Q: The target is an exonuclease domain-containing protein from Bdelloidea: MIGMDPIFAIDVETIVSPYGAKYINEIESLTQTLEICLAEGFIHSSENKEILISNLKKRININCLIEKYQCVIDDVKVLQQFDVDIYTDKDLFLAWIEARTGLHFQRSINELEMAQNKCNCIQSIL

The starting minibinder is: MDETLIKIISLISLLKAISSSSSSSSEETKEFLKKVHKPLRKAVRKWIEENGPNKEVDKIIDEIDD

Computed backbone of the complex, before any changes:
């Protein structure tokens, strides 16, 4: 039933994604694990580097689903700092592009809403 | 060569320009953006699934992002 209604989300409720609440605990767990992985000394092992990369990819996928696109962009940049080549991983490249185009759309809508609010304030003479 | 991708990204760039210069018709522009962004992003996804990662896509999007 939930899957049949995502395209008809109510405008009043579009600010909060219902899938965001579902994934909050998983993101928090991944974030705690990533804090350990980024701790001093952890990333000098190839095995530990692979754990870091795997957990970053998991967090990227979830943040794409819940439309937290700036978080996706930030995590992809961290992967690139550890010499991950996003041009050899189609799924990672897709997340990179989807996040940037999605963020662009979110910003465009926000700019239109802010302009509309200013216009309503001026034109609120009944 | 990649005319379809160029068209898609040009439309995204046009949508950004429209949203930035919008005035009294911002509600109509907002509804238009809501209608077209999903098909455009789906078209970009499909192109990448068929053609693989592409550095030119990055470059074009960098120019749009400001």
């Amino acid at each position: 039933m939930i899957g049949m209604d995502p395209i008809f989300a109510i405008d009043v409720e579009t600010i909060v994604s219902p899938y965001g609440a579902k994934y909050i605990n998983e993101i928090e767990s991944l974030t705690q694990t990533l804090e350990i992985c980024l701790a001093e000394g952890f990333i000098h092992s190839s095995e530990n580097k692979e754990i870091l990369i795997s957990n970053l990819k998991k967090r990227i996928n979830i943040n794409c689903l819940i439309e937290k696109y700036q978080c996706v962009i930030d995590d992809v940049k961290v992967l690139q700092q550890f010499d991950v080549d996003i041009y050899t991983d189609k799924d990672l490249f897709l997340a990179w592009i989807e996040a940037r185009t999605g963020l662009h759309f979110q910003r465009s809508i926000n700019e239109l809403e802010m302009a509309q609010n200013k216009c309503n304030c001026i034109q609120s003479i009944l | 060569m990649d005319e379809t991708l160029i068209k898609i990204i040009s439309l995204i760039s046009l949508l950004k320009a429209i949203s930035s210069s919008s005035s009294s018709s911002s509600e109509e522009t907002k509804e238009f953006l809501k209608k077209v962004h999903k098909p455009l992003r789906k078209a970009v996804r499909k192109w990448i699934e068929e053609n693989g990662p592409n550095k030119e896509v990055d470059k074009i999007i960098d120019e749009i992002d400001d």

A: All structures and binding effects here are model predictions, so experiments might show something different.

Q: The first mutant changes the binder's aspartate 58 to glutamate and isoleucine 64 to glutamine. Asp58 hydrogen-bonds to the target's Tyr87 and Trp96 and forms a salt bridge with Arg100; Ile64 rests against target His104. Good or bad for predicted binding?

A: Bad. No reliable pose emerges. Glutamate may overreach its partners, or glutamine may lose a nonpolar contact. The starting design remains the reference.

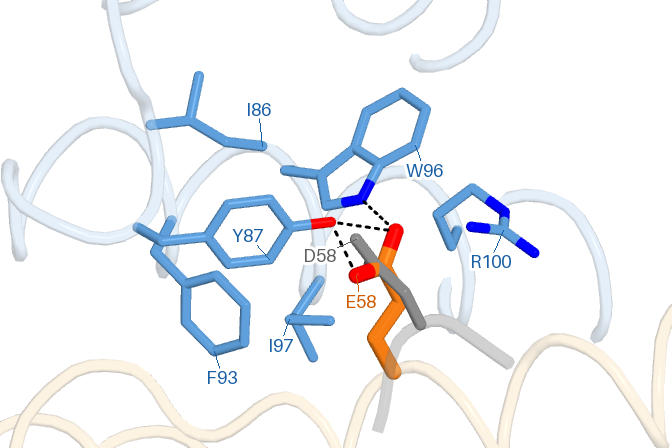
Aspartate 58 to glutamate near Tyr87, Trp96 and Arg100, with the old side chain gray, the new one orange and target residues blue. These views use one predicted model apiece and draw its polar contacts as dashes; the text counts only contacts that most of the models share.

Q: Next come serine 19 to glutamate and aspartate 58 to valine. Ser19 hydrogen-bonds to target Ser108 and touches Leu112. Is this mutant predicted to outperform the reference?

A: No, they perform alike, so the reference stays. Glu19 hydrogen-bonds to target His104, while Val58 lies against target Tyr87, Phe93 and Trp96. These contacts may offset the lost polar bonds.

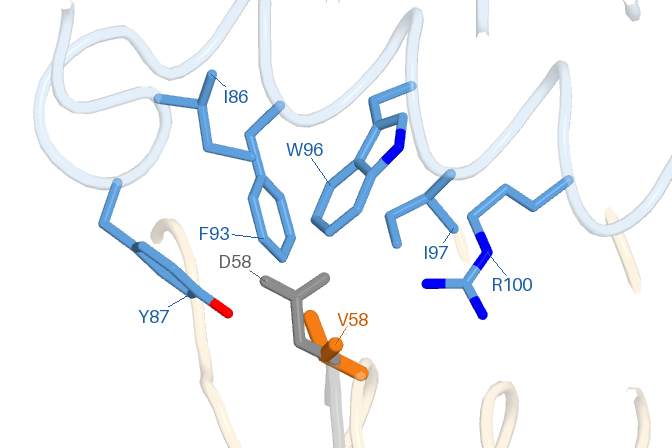
Aspartate 58 to valine, beside target Tyr87, Phe93 and Trp96.

Q: Serine 20 to alanine, with isoleucine 48 to alanine: Ser20 grazes target Glu111, and Ile48 sits against Phe93, Leu94 and Ile97. Keep or toss?

A: Toss; predicted binding worsens, and the pose is uncertain. Alanine is probably too small for that hydrophobic patch, though the other replacement may contribute.

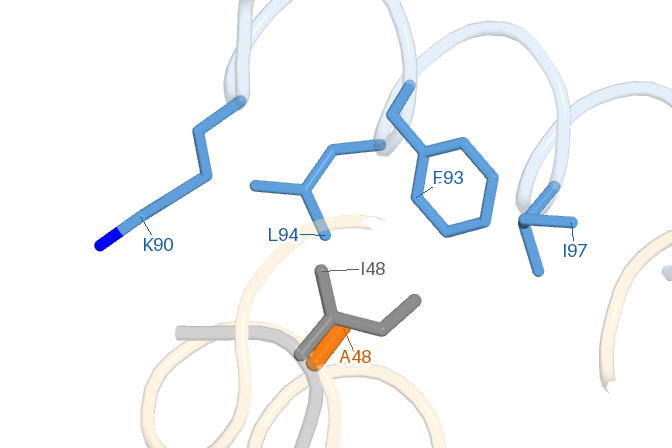
Isoleucine 48 to alanine, overlaid on the earlier pose, near target Phe93, Leu94 and Ile97.

Q: What about serine 26 to valine and histidine 37 to tyrosine? Ser26 brushes target Leu112 and Gln116; His37 touches target Phe105. Good or bad?

A: Good, by prediction, and this becomes the reference. Val26 settles against both of serine's neighbors, and Tyr37 spans target Thr101, Gly102 and Phe105. Both plausibly bury more surface, the tyrosine using room left by the tiny glycine.

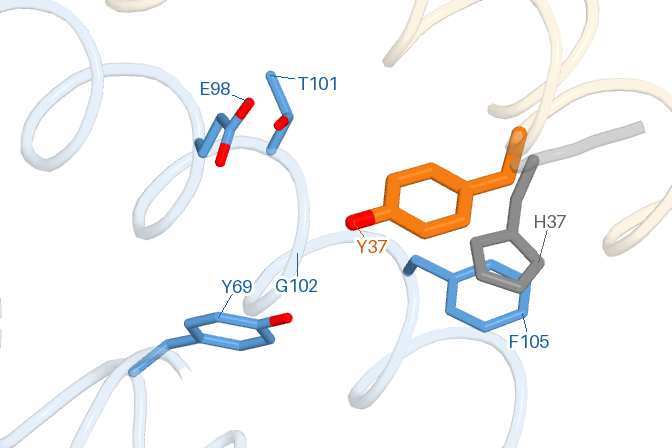
Histidine 37 to tyrosine, beside target Thr101, Gly102 and Phe105.

Q: Now lysine 16 to glycine and lysine 30 to tyrosine. Lys16 has no lasting contact; Lys30 lies along target Ile109 and Leu112 and makes a salt bridge with Glu113. Does this outperform the reference?

A: No, it is predicted to underperform. Tyr30 keeps the hydrophobic contacts but swaps the salt bridge for a hydrogen bond, and Gly16's backbone bonds to target Ser108. The stiff ring may fit poorly, or glycine may loosen the first helix.

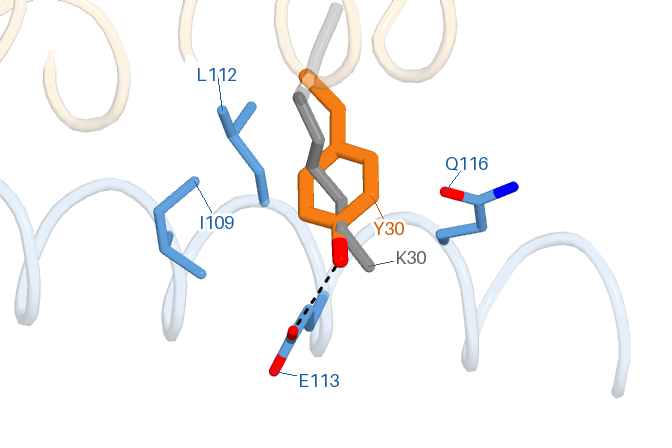
Lysine 30 to tyrosine, near target Ile109, Leu112 and Glu113.

Q: Take proline 53 to lysine with lysine 55 to tyrosine. Pro53, in a loop, nestles against target Tyr87, Lys90 and Phe93; Lys55 also touches Tyr87. Keep or toss?

A: Toss; predicted binding worsens sharply, with no dependable pose. Proline may both shape the turn and supply a compact contact, although two replacements blur the blame.

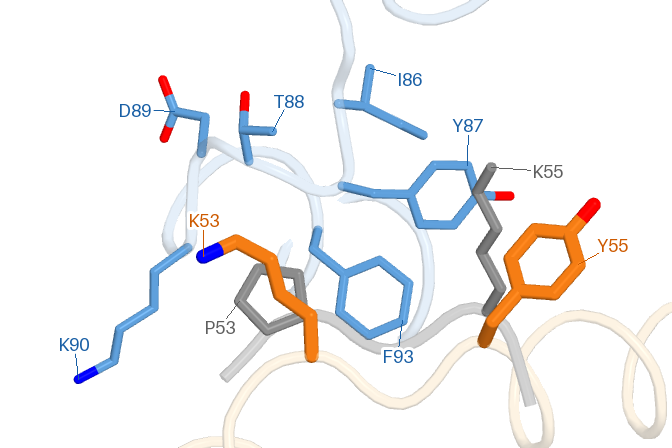
Proline 53 to lysine and lysine 55 to tyrosine, near target Tyr87, Lys90 and Phe93.

Q: Is lysine 16 to tyrosine with leucine 33 to isoleucine good or bad? Lys16 has no steady partner, while Leu33 contacts target Phe105 and Ile109.

A: Bad, as modelled. Tyr16 finds no partner either, and Ile33 keeps only Phe105. Branching nearer the backbone may put Ile109 out of reach.

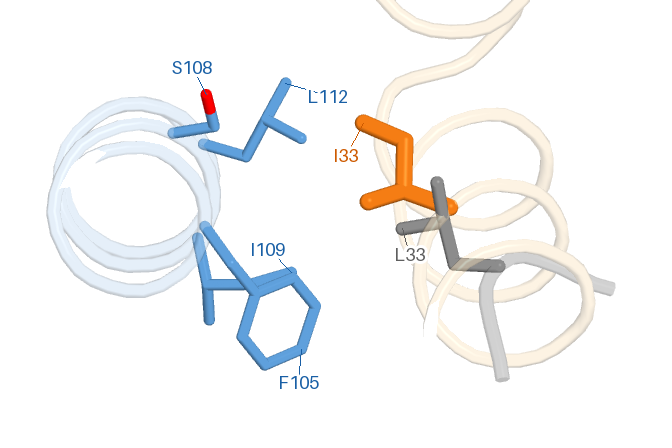
Leucine 33 to isoleucine, near target Phe105 and Ile109.

Q: The next mutant has glutamate 27 to glutamine and proline 53 to methionine. Glu27 skims target Gln116, and Pro53 holds its loop contacts. Does it outperform the reference?

A: No, it falls far short in the prediction and cannot be placed reliably. Both mutants lacking Pro53 fare this way, suggesting that its rigid ring matters more than hydrophobicity alone.

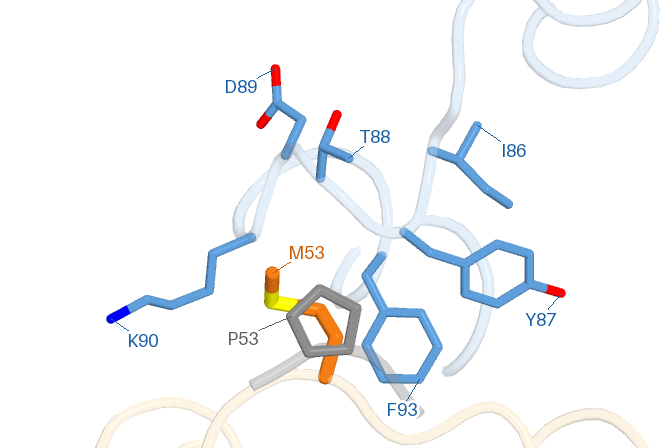
Proline 53 to methionine, near target Tyr87, Lys90 and Phe93.

Q: Arginine 41 to phenylalanine, plus valine 44 to threonine: in this reference Arg41 only brushes target Tyr69 and Glu98, and Val44 touches Ile97. Keep or toss?

A: Toss; computed binding worsens. Phe41 leans on Glu98 without complementing its charge, and Thr44 hardly meets Ile97. Either mismatch could be responsible.

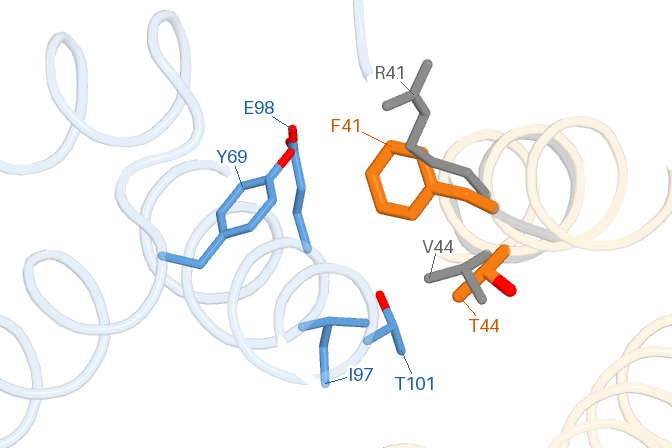
Arginine 41 to phenylalanine and valine 44 to threonine, near target Tyr69, Ile97 and Glu98.

Q: How about arginine 41 to glutamine with aspartate 65 to asparagine? Asp65 makes faint contact with target Arg100. Good or bad?

A: Predicted to be bad. Gln41 stays loosely near target Tyr69 and Glu98, and Asn65 near Arg100 and His104. The contacts explain little, though each replacement removes a charge opposite to a nearby target charge.

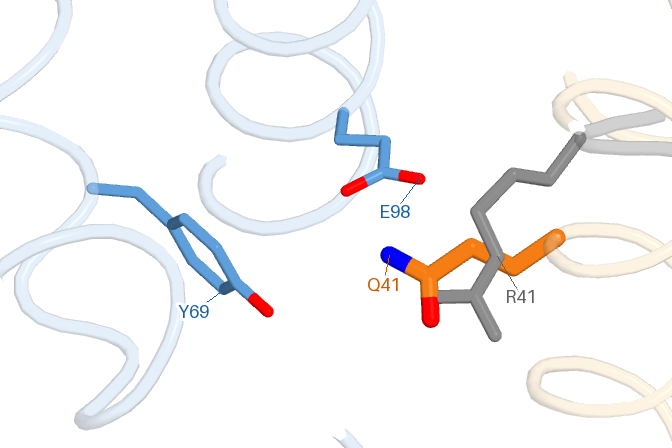
Arginine 41 to glutamine, near target Tyr69 and Glu98.

Q: Consider glutamate 49 to glutamine and isoleucine 64 to phenylalanine. Glu49 grazes target Lys90, and Ile64 touches His104. Does this mutant beat the reference?

A: No, their predicted binding is alike, and the reference stands. Gln49 makes a backbone hydrogen bond with Lys90, and Phe64 reaches target Thr101 as well as His104. The ring seems tolerated, but the added contacts bring no clear gain.

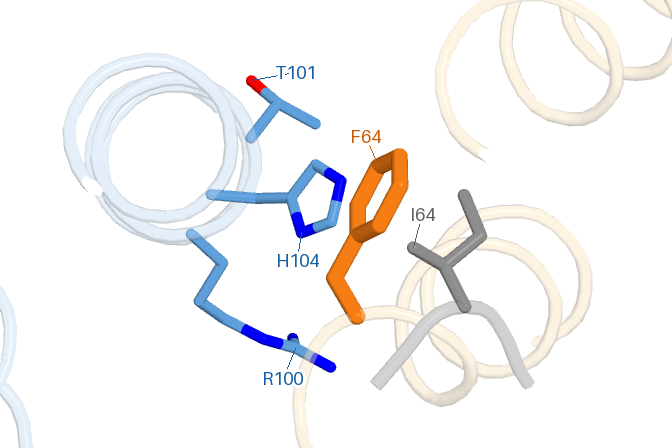
Isoleucine 64 to phenylalanine, with the old binder overlaid on the new pose, near target Thr101 and His104.

Q: Isoleucine 48 to lysine and aspartate 58 to alanine alter the contacts with the target's Phe93, Leu94 and Ile97, and the bonds to its Tyr87, Trp96 and Arg100. Keep or toss?

A: Toss; predicted binding drops steeply. Lys48 retains only Leu94, and Ala58 touches Tyr87 and Phe93 without polar bonds. Putting a charge on the hydrophobic patch while removing those bonds probably weakens neighboring anchors together.

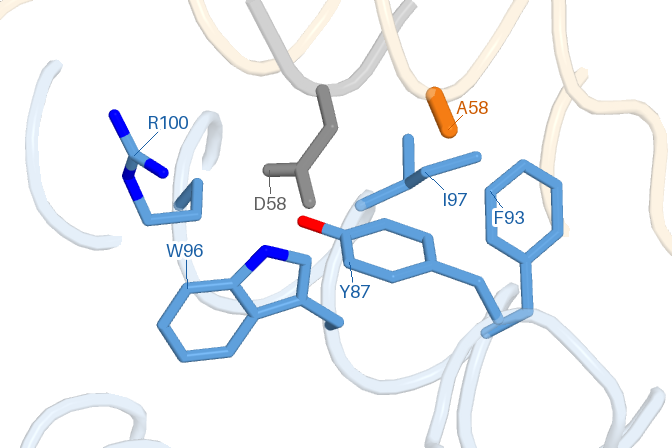
Aspartate 58 to alanine, near target Tyr87, Phe93, Trp96 and Arg100.

Q: Next are lysine 30 to arginine, at the salt bridge with target Glu113, and arginine 41 to proline, at the light contact with target Tyr69 and Glu98. Good or bad?

A: Very bad in the prediction, with no trustworthy pose. Arginine preserves the charge, so the likelier cause is proline disrupting the binder's second helix.

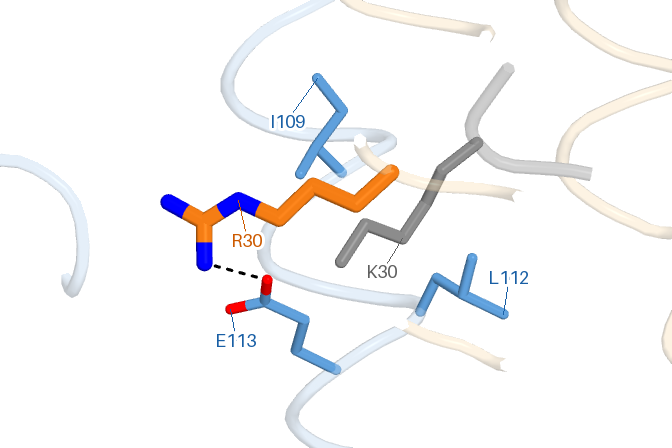
Lysine 30 to arginine, near target Ile109, Leu112 and Glu113.

Q: Does leucine 15 to tyrosine with lysine 30 to methionine outperform the reference? Leu15 has no steady contact, and Lys30 meets target Ile109, Leu112 and Glu113.

A: Yes, it is predicted to outperform and becomes the reference. Tyr15 hydrogen-bonds to target His104 and Ser108 and rests against His104 and Phe105. Met30 keeps lysine's neighbors without the salt bridge, so a flexible, nonpolar chain may suffice there. The credit cannot be divided.

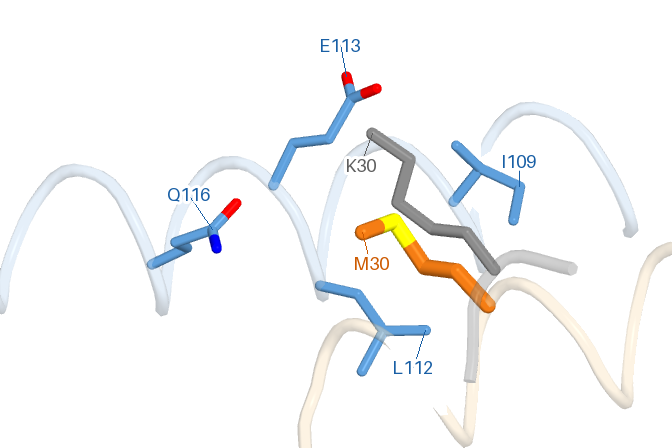
Lysine 30 to methionine, beside target Ile109, Leu112 and Glu113.

Q: Then valine 44 to leucine and aspartate 65 to tyrosine. Val44 now just grazes target Ile97, and Asp65 target His104. Keep or toss?

A: Keep; predicted binding improves, giving a new reference. Leu44 meets Ile97 properly, while Tyr65 lies on target Leu103 and His104 and hydrogen-bonds to Arg107. The larger side chains seem to close gaps.

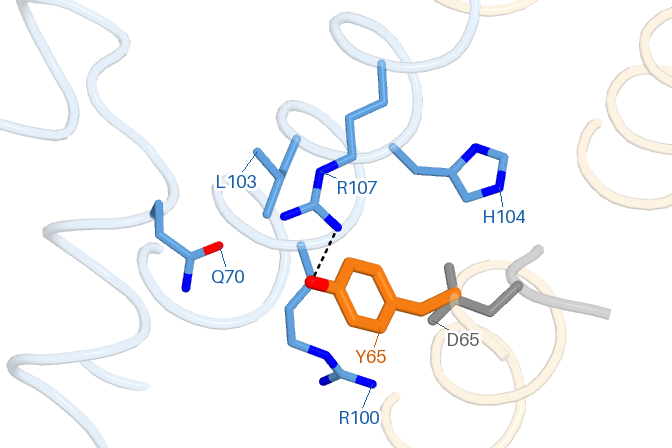
Aspartate 65 to tyrosine, beside target Leu103, His104 and Arg107.

Q: What of lysine 34 to glutamate with aspartate 58 to valine? Lys34 lies across target Phe105 and Ile109, and Asp58 bonds to target Tyr87, Trp96 and Arg100. Good or bad?

A: Very bad for predicted binding. Glu34 loses steady contact, and Val58 trades polar bonds for contact with the aromatic rings. Valine appears tolerated earlier, which points toward Glu34, but its companion replacement and reference differ here.

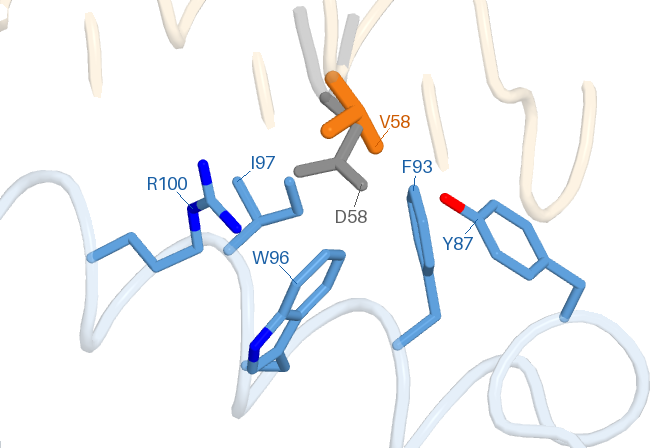
Aspartate 58 to valine, near target Tyr87, Phe93, Trp96 and Arg100.

Q: Which design comes out best?

A: The one carrying Tyr15, Val26, Met30, Tyr37, Leu44 and Tyr65, predicted to bind far better than the start: MDETLIKIISLISLYKAISSSSSSSVEETMEFLKKVYKPLRKALRKWIEENGPNKEVDKIIDEIYD

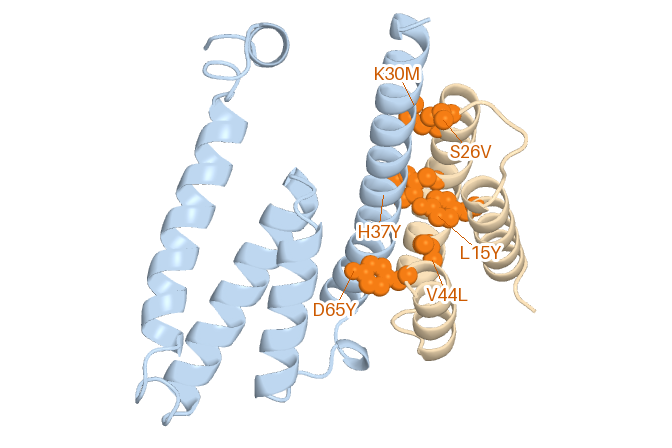
The final complex, with the target pale blue, the binder pale orange and the changed side chains as orange spheres.

Q: What does this target want from a binder?

A: The predictions favor broad nonpolar coverage, though paired replacements leave individual contributions uncertain. The binder's Leu44, Ile48, Pro53, Val57 and Ile61 cover the patch around target Phe93 and Ile97. Binder Val26, Met30, Leu33 and the long chain of Lys34 follow target Phe105, Ile109 and Leu112. Tyrosines suit binder positions 15, 37 and 65, along the target stretch from Thr101 to Arg107.

Complementary charges are also favored: binder Arg41 and Arg45 opposite target Glu98, and binder Asp58 and Asp62 opposite target Arg100. In the binder, the predictions argue against replacing Pro53, shrinking or charging position 48, making position 34 acidic, and putting proline or glycine inside the helices.